# Mutating a minibinder against a Bacteroidales aspartic protease

An aspartate in the signature catalytic motif is the landmark of this site. The target is a clan AA aspartic protease from Bacteroidales, possibly one domain of it, and the binder is a 65-residue minibinder. All structures and binding effects here, however believable, are computed rather than measured.

Target: MGMTKSVKFKIVDFSEDGYHWLIECHLNGNGFYLVLDTGASRTVIDKNILGDIELEQHPNSLVLGFNSQTDSVSTATLKSFYIGNVEINNFQVAVSDLSFLSSSYYEISGVKIGGVLGCDFLMNYVTSINIKRQRINFKNIGE

Starting binder: DEDVIDMRPLRRAKTKAERRRVIAEIAEKQERLDGPGYGNYGLVKNPALREARRVLFILRQIDFD

Computed backbone of the complex, before any changes:
């Protein structure tokens, strides 16, 4: 069966403040959303969602200062990671402490945010994003 | 088609500079629907959303390897 997989994303309306595009994910069976951001080069996952996954130093690391602390960005290779119902194997992501982002976002939306899904993912796994249907269409194997 | 963002041009980019240019073009399509762009987070009226977008904009500094 040569069917192309697709996954729905949700466009959340903040009225005059605009929209965010959210996609449901699971990591080790734990659910959260990622902000689908086509302006981001790299997928970044909140350190607090990862559990026991081993972290390594990000190549050519950028030090991020969101609050009074600054750290280099780490990386992790995700296992048991799902975008919707589609399993993604061996996907390497940037990792940072995003607890403030998660808290701020939950306050305004009631949604648990685990980070940003960026163009590293989109380039490697996705053929297109259909805005009207609110779906991402995955590459077929061998594309 | 304005309702579809095609990822194939991004896959075909051969340099970092080309990838950044294509990302900007792709992001413009999303930005047309999102209202204030992340770099314009100061225009967001809700303080918690404004702070969330500030962080999201900072995360864009993390680039390809």
């Amino acid at each position: 069966m040569g069917m192309t997989k697709s996954v729905k994303f949700k466009i959340v309306d903040f009225s005059e403040d605009g929209y965010h595009w959210l996609i449901e994910c699971h990591l080790n069976g734990n659910g959260f959303y990622l902000v689908l951001d086509t302006g981001a080069s790299r997928t970044v996952i909140d350190k607090n969602i990862l559990g026991d996954i081993e972290l390594e130093q990000h190549p050519n690391s950028l030090v991020l200062g969101f609050n009074s602390q600054t750290d280099s960005v780490s990386t992790a290779t995700l296992k048991s990671f799902y975008i919707g119902n589609v399993e993604i194997n061996n996907f390497q992501v940037a990792v940072s402490d995003l607890s403030f982002l998660s808290s701020s976002y939950y306050e305004i939306s009631g949604v648990k945010i685990g980070g940003v899904l960026g163009c590293d993912f989109l380039m490697n796994y996705v053929t297109s994003i259909n805005i009207k249907r609110q779906r991402i269409n995955f590459k077929n194997i061998g594309e | 088609d304005e309702d579809v963002i095609d990822m194939r041009p991004l896959r075909r980019a051969k340099t970092k500079a080309e990838r950044r240019r294509v990302i900007a073009e792709i992001a413009e399509k999303q930005e047309r629907l999102d209202g204030p762009g992340y770099g314009n987070y100061g225009l967001v009226k809700n303080p918690a959303l404004r702070e969330a977008r500030r962080v999201l904009f900072i995360l864009r500094q993390i680039d390809f390897d």

Each binder mutant is made from and compared with the reference, the best design so far.

## 1. F64L

Binder loop residue F64 rests against target S41, C119, D120 and M123. The predicted effect of F64L is reduced engagement. Leucine settles instead by target R42, H58 and V73, suggesting that the original patch needs the broad ring.

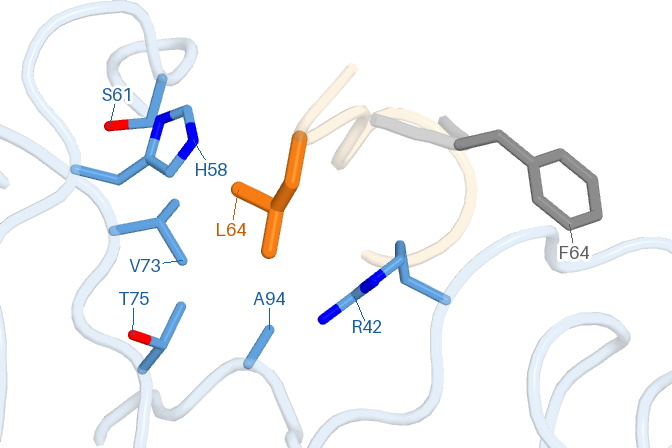
F64L near target R42, H58 and V73, with the old binder overlaid on the new pose (old side chain gray, new orange, target blue). Here and below, any dashes link polar atoms that lie close in one sampled model; the text goes by what most predictions agree on, which may be fewer bonds.

## 2. P36Y and I62M

In the binder's loops, P36 grazes target E16, D17 and G18, while I62 nestles among target R42, V44, L62, L64, V73 and A94. My guess from the models is that the pair leaves binding about unchanged, and it is not kept. Tyrosine only brushes target D17, and methionine meets target V44 and V63.

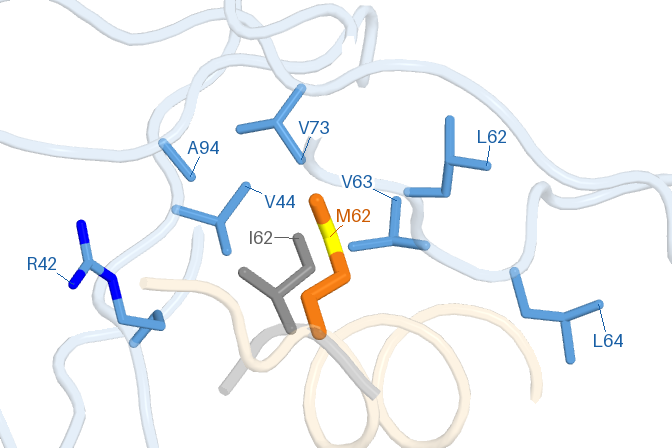
I62M among target R42, V44, V63 and V73.

## 3. I26L and V55I

Binder I26, in helix 2, touches target T38, and binder V55, in helix 3, touches target F66 and L101. With both mutations applied, predicted binding strengthens, making this the reference. The backbones of binder L26 and A27 now hydrogen-bond to target T38, while binder I55 retains target L101. Helix 2 may sit better, though neither mutation can be credited alone.

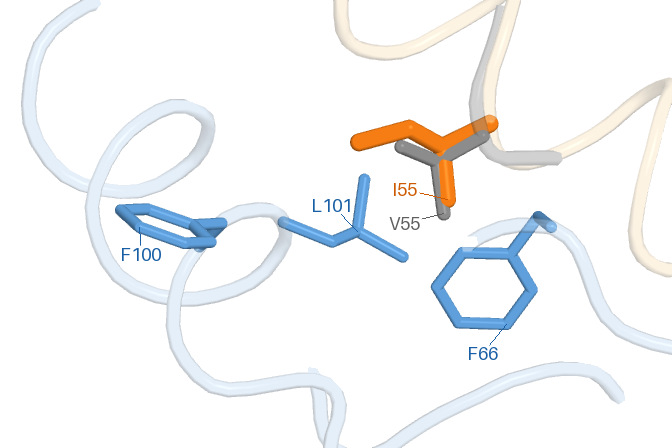
V55I beside target F66, F100 and L101.

## 4. D6N and N46S

Binder strand residue D6 skims target T127 and S128, and the backbone of binder loop residue N46 hydrogen-bonds to target D17. The pair's predicted affinity is compromised. Position 6 keeps its contacts, but the loop shifts toward target E16, and binder D34 loses its backbone bond to target Y19, which may explain the cost.

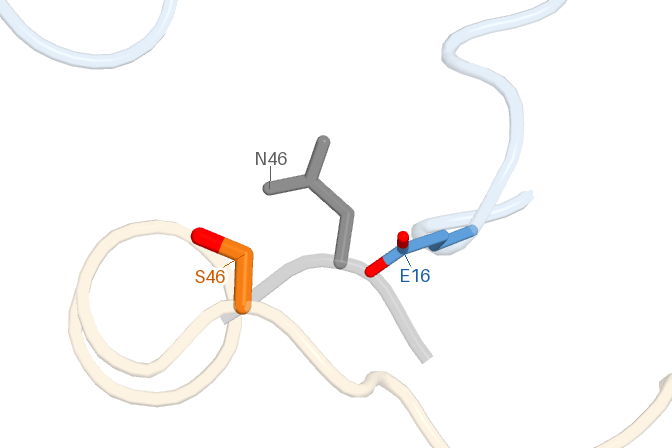
N46S beside target E16, with the old binder overlaid.

## 5. D34Y and I62L

Binder D34, in helix 2, bonds backbone to backbone with target Y19 and lies against target Y19 and W21. Binder I62 currently touches target R42, V44 and V73. As I read the prediction, the pair is a non-event, so the reference stands. Tyrosine adds target I11 and I131 but cedes the Y19 bond to binder G35, while leucine contacts target R42, L62 and L64. Gains and losses may cancel.

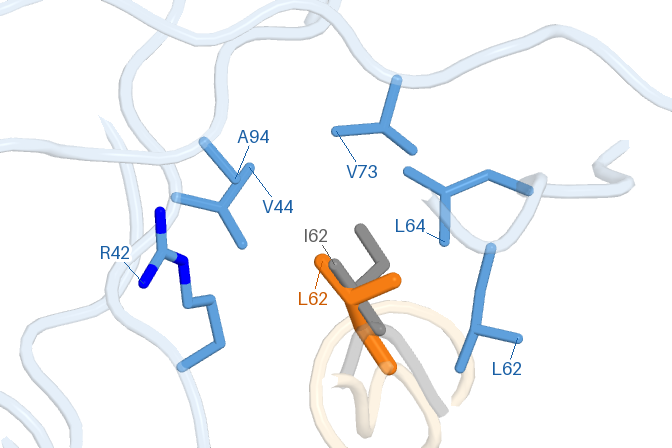
Binder I62L among target R42, V44, L62 and L64.

## 6. L26M

Binder L26 hydrogen-bonds through its backbone to target T38. Modelled engagement with L26M is comparable to the reference, and leucine stays. Methionine makes the same bond, as one might expect of a main-chain contact.

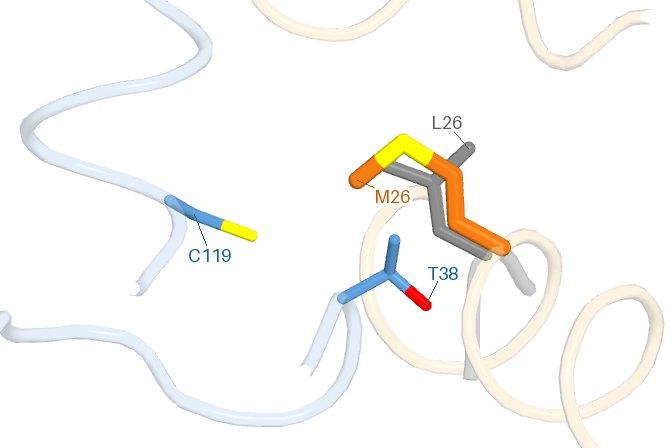
L26M near target T38 and C119.

## 7. D34P

Binder D34 leans on target Y19 and W21 and bonds to the former's backbone. My guess, following the prediction, is that D34P weakens binding. Proline finds no lasting contact. Its rigid ring and missing amide hydrogen probably disturb this end of helix 2.

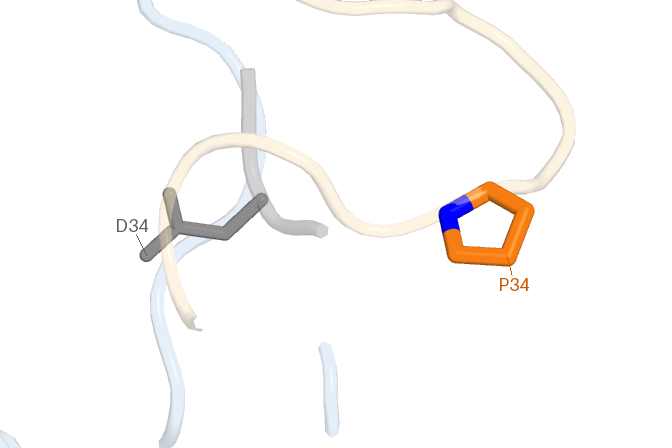
D34P with the old binder overlaid and no target residue near enough to draw.

## 8. R60N and Q61T

In binder helix 3, R60 forms a salt bridge with target D37, the landmark aspartate, and touches target G39 and A40. Binder Q61 grazes target L64. When both are mutated, binding is expected to weaken. Asparagine keeps arginine's partners, but a neutral hydrogen bond replaces the salt bridge, and threonine has no stable contact. The lost charge is a likely cause, though not isolated here.

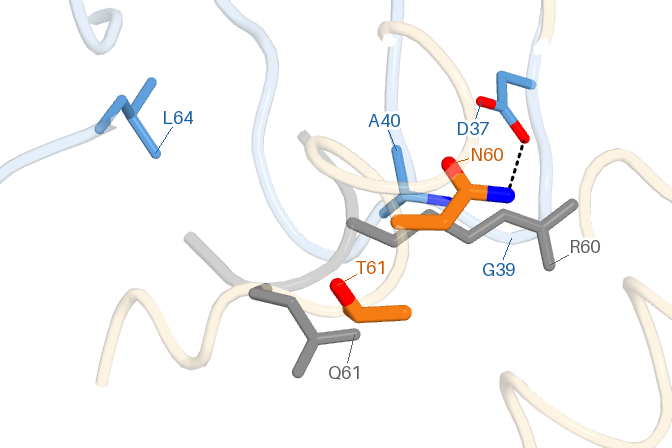
R60N and Q61T with target D37, G39, A40 and L64.

## 9. A27H

Binder A27, in helix 2, makes a backbone hydrogen bond to target T38. A27H falls in the class of compromised predicted affinity. Histidine hydrogen-bonds to target T38 and G39, but binder L26 loses its bond and binder D34 its aromatic packing. The added bulk may displace the helix.

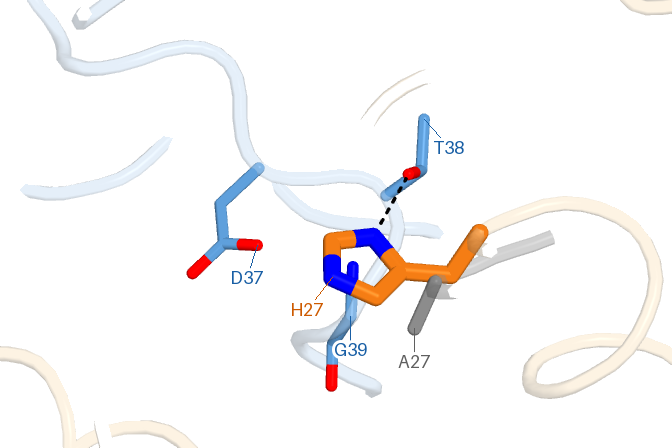
A27H beside target D37, T38 and G39.

## 10. R60I

Binder R60 pairs its positive charge with target D37. The way I see it, R60I is a large predicted loss for binding. Isoleucine merely brushes target S41, probably because a short, nonpolar side chain can neither reach nor complement the aspartate.

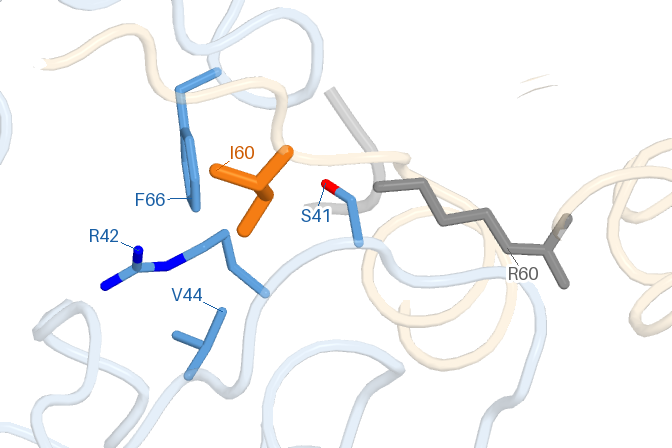
R60I near target S41, R42, V44 and F66, with the old binder overlaid.

## 11. R8Q

Binder R8, in helix 1, has only glancing contact with target T127. R8Q has little computed effect on engagement and is not carried forward. Glutamine is equally peripheral, suggesting that this charge matters little.

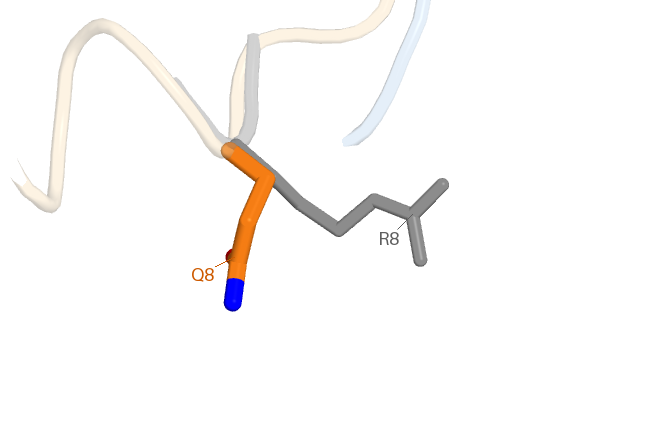
R8Q, with no target residue near enough to draw.

## 12. M7H

Binder M7, in helix 1, fits against target L122, V126, T127 and I129, with a backbone bond to T127. My reading of the model is that M7H greatly weakens binding. Histidine keeps that bond but loses packing against target V126 and T127. A rigid, polar ring seems ill suited to this largely hydrophobic patch.

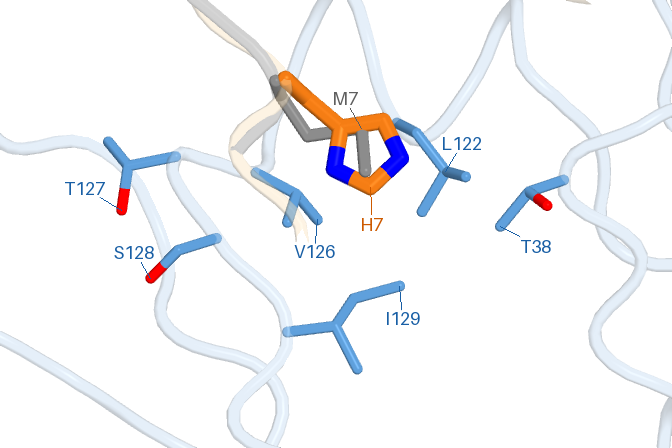
M7H among target L122, V126, T127 and I129.

## 13. L59F and R60M

In binder helix 3, L59 contacts target F66 and L98, beside the R60 salt bridge to target D37. When both mutations are applied, modelled binding weakens sharply. Phenylalanine only skims target S41 and V63, and methionine target A40 and S41. This fits a need for charge at position 60, although the bulkier ring may also contribute.

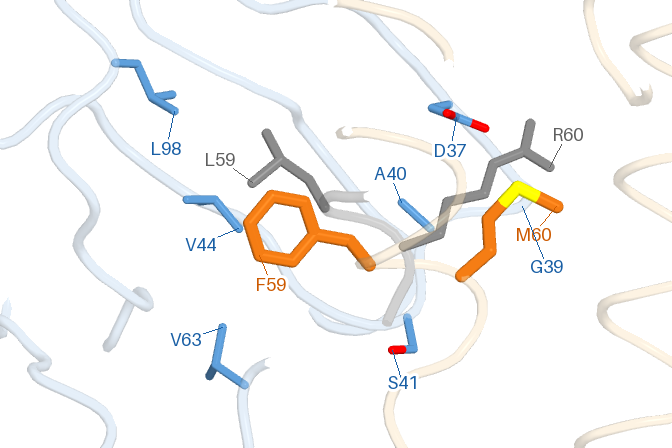
L59F and R60M with target D37, A40, S41, V63 and L98.

## 14. Y38F

Binder loop residue Y38 lies against target H20 and D37. Predicted affinity for Y38F is essentially unaltered, and tyrosine stays. Phenylalanine keeps both partners and adds target V35, so the hydroxyl appears dispensable.

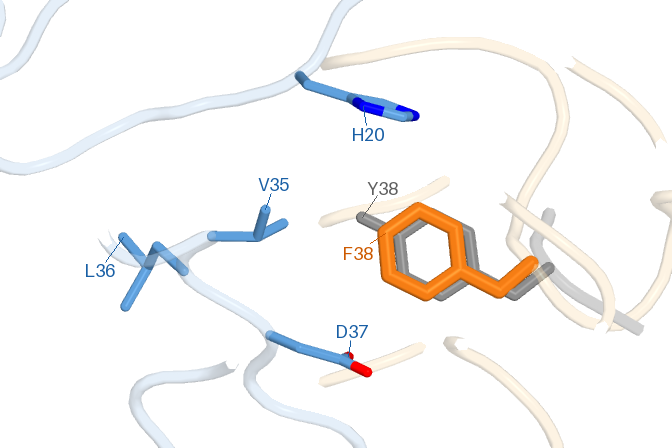
Y38F beside target H20, V35 and D37.

## 15. Q30I

Binder Q30, in helix 2, touches target W21 and hydrogen-bonds to the backbones of target L36 and T38 and to the T38 side chain. As I see the prediction, Q30I is a major loss for binding. The mutant cannot be placed reliably on the target, so its contacts are uncertain. The likely cause is that isoleucine cannot replace the amide's hydrogen bonds.

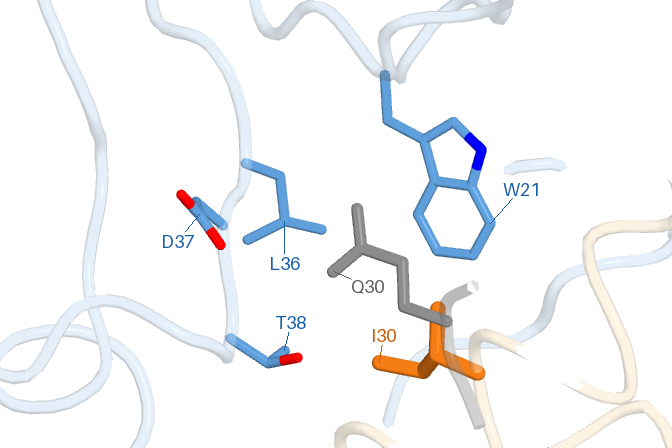
Q30I with target W21, L36, D37 and T38.

## 16. D34L

Binder D34 holds a negative charge beside the rings of target Y19 and W21. The predicted effect of D34L is improved engagement, and this mutant becomes the reference. Leucine keeps both contacts and the backbone bond to target Y19, which neither tyrosine nor proline retains. It plausibly offers the rings a nonpolar partner without disturbing the main chain.

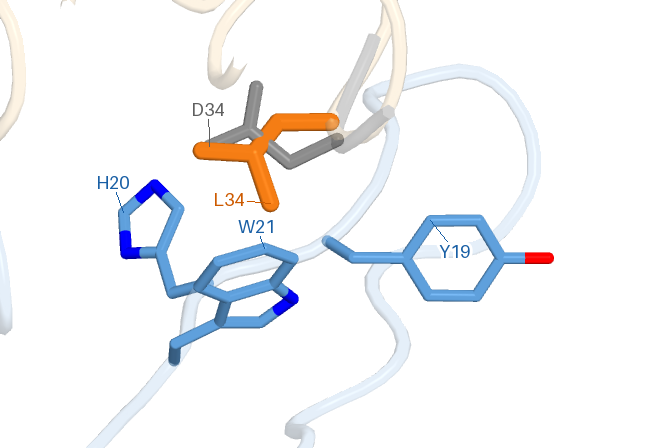
D34L beside target Y19, H20 and W21.

## 17. M7L and L33F

Binder M7 occupies the patch around target L122 and I129, while binder L33, in helix 2, touches target W21 and I131. My guess from the computation is that the pair leaves binding much the same, so it is not adopted. Both positions keep their partners, and leucine adds target S128. These sites seem to tolerate similar hydrophobic residues.

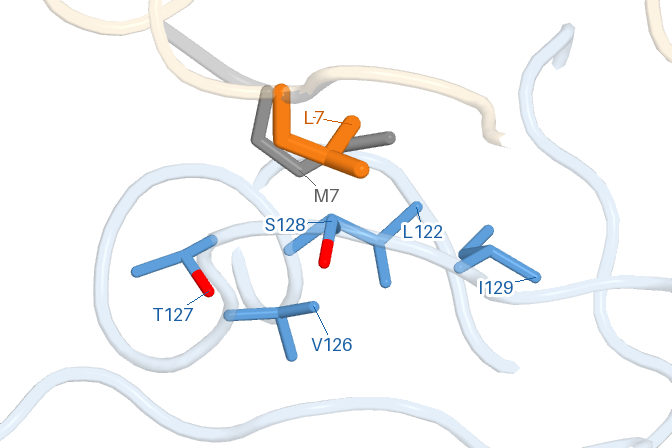
M7L among target L122, V126, T127, S128 and I129.

## What this target wants

The best design carries I26L, V55I and D34L, and is predicted to bind better than the start.

Final binder: DEDVIDMRPLRRAKTKAERRRVIAELAEKQERLLGPGYGNYGLVKNPALREARRILFILRQIDFD

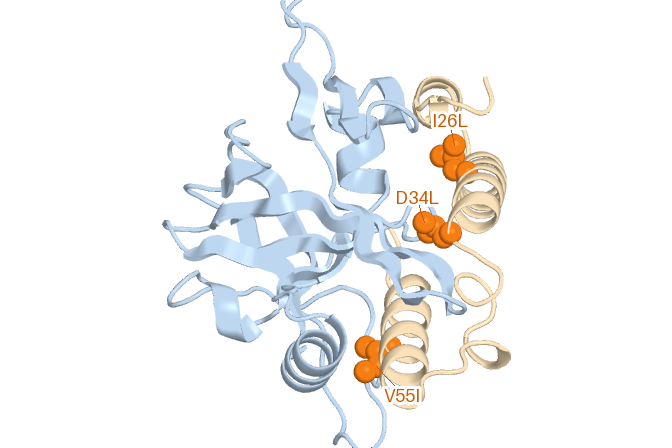
The final complex, with the target pale blue, the binder pale orange and the mutated side chains as orange spheres.

The predictions favor a polar core in which binder R60 pairs with target D37 and binder Q30 hydrogen-bonds to target L36 and T38. Around it, they favor hydrophobic binder residues: methionine or leucine at 7, leucine at 34 against target Y19 and W21, and phenylalanine at 64. Binder L26 and I55 are supported as a pair, with methionine also tolerated at 26, while positions 8 and 38 accept the substitutions tried.

The predictions argue against removing the binder's charge at 60 or amide at 30, and against histidine at 7 or 27, proline at 34, leucine at 64, and D6N combined with N46S. A side chain's new contacts should always be weighed against those its neighbors lose.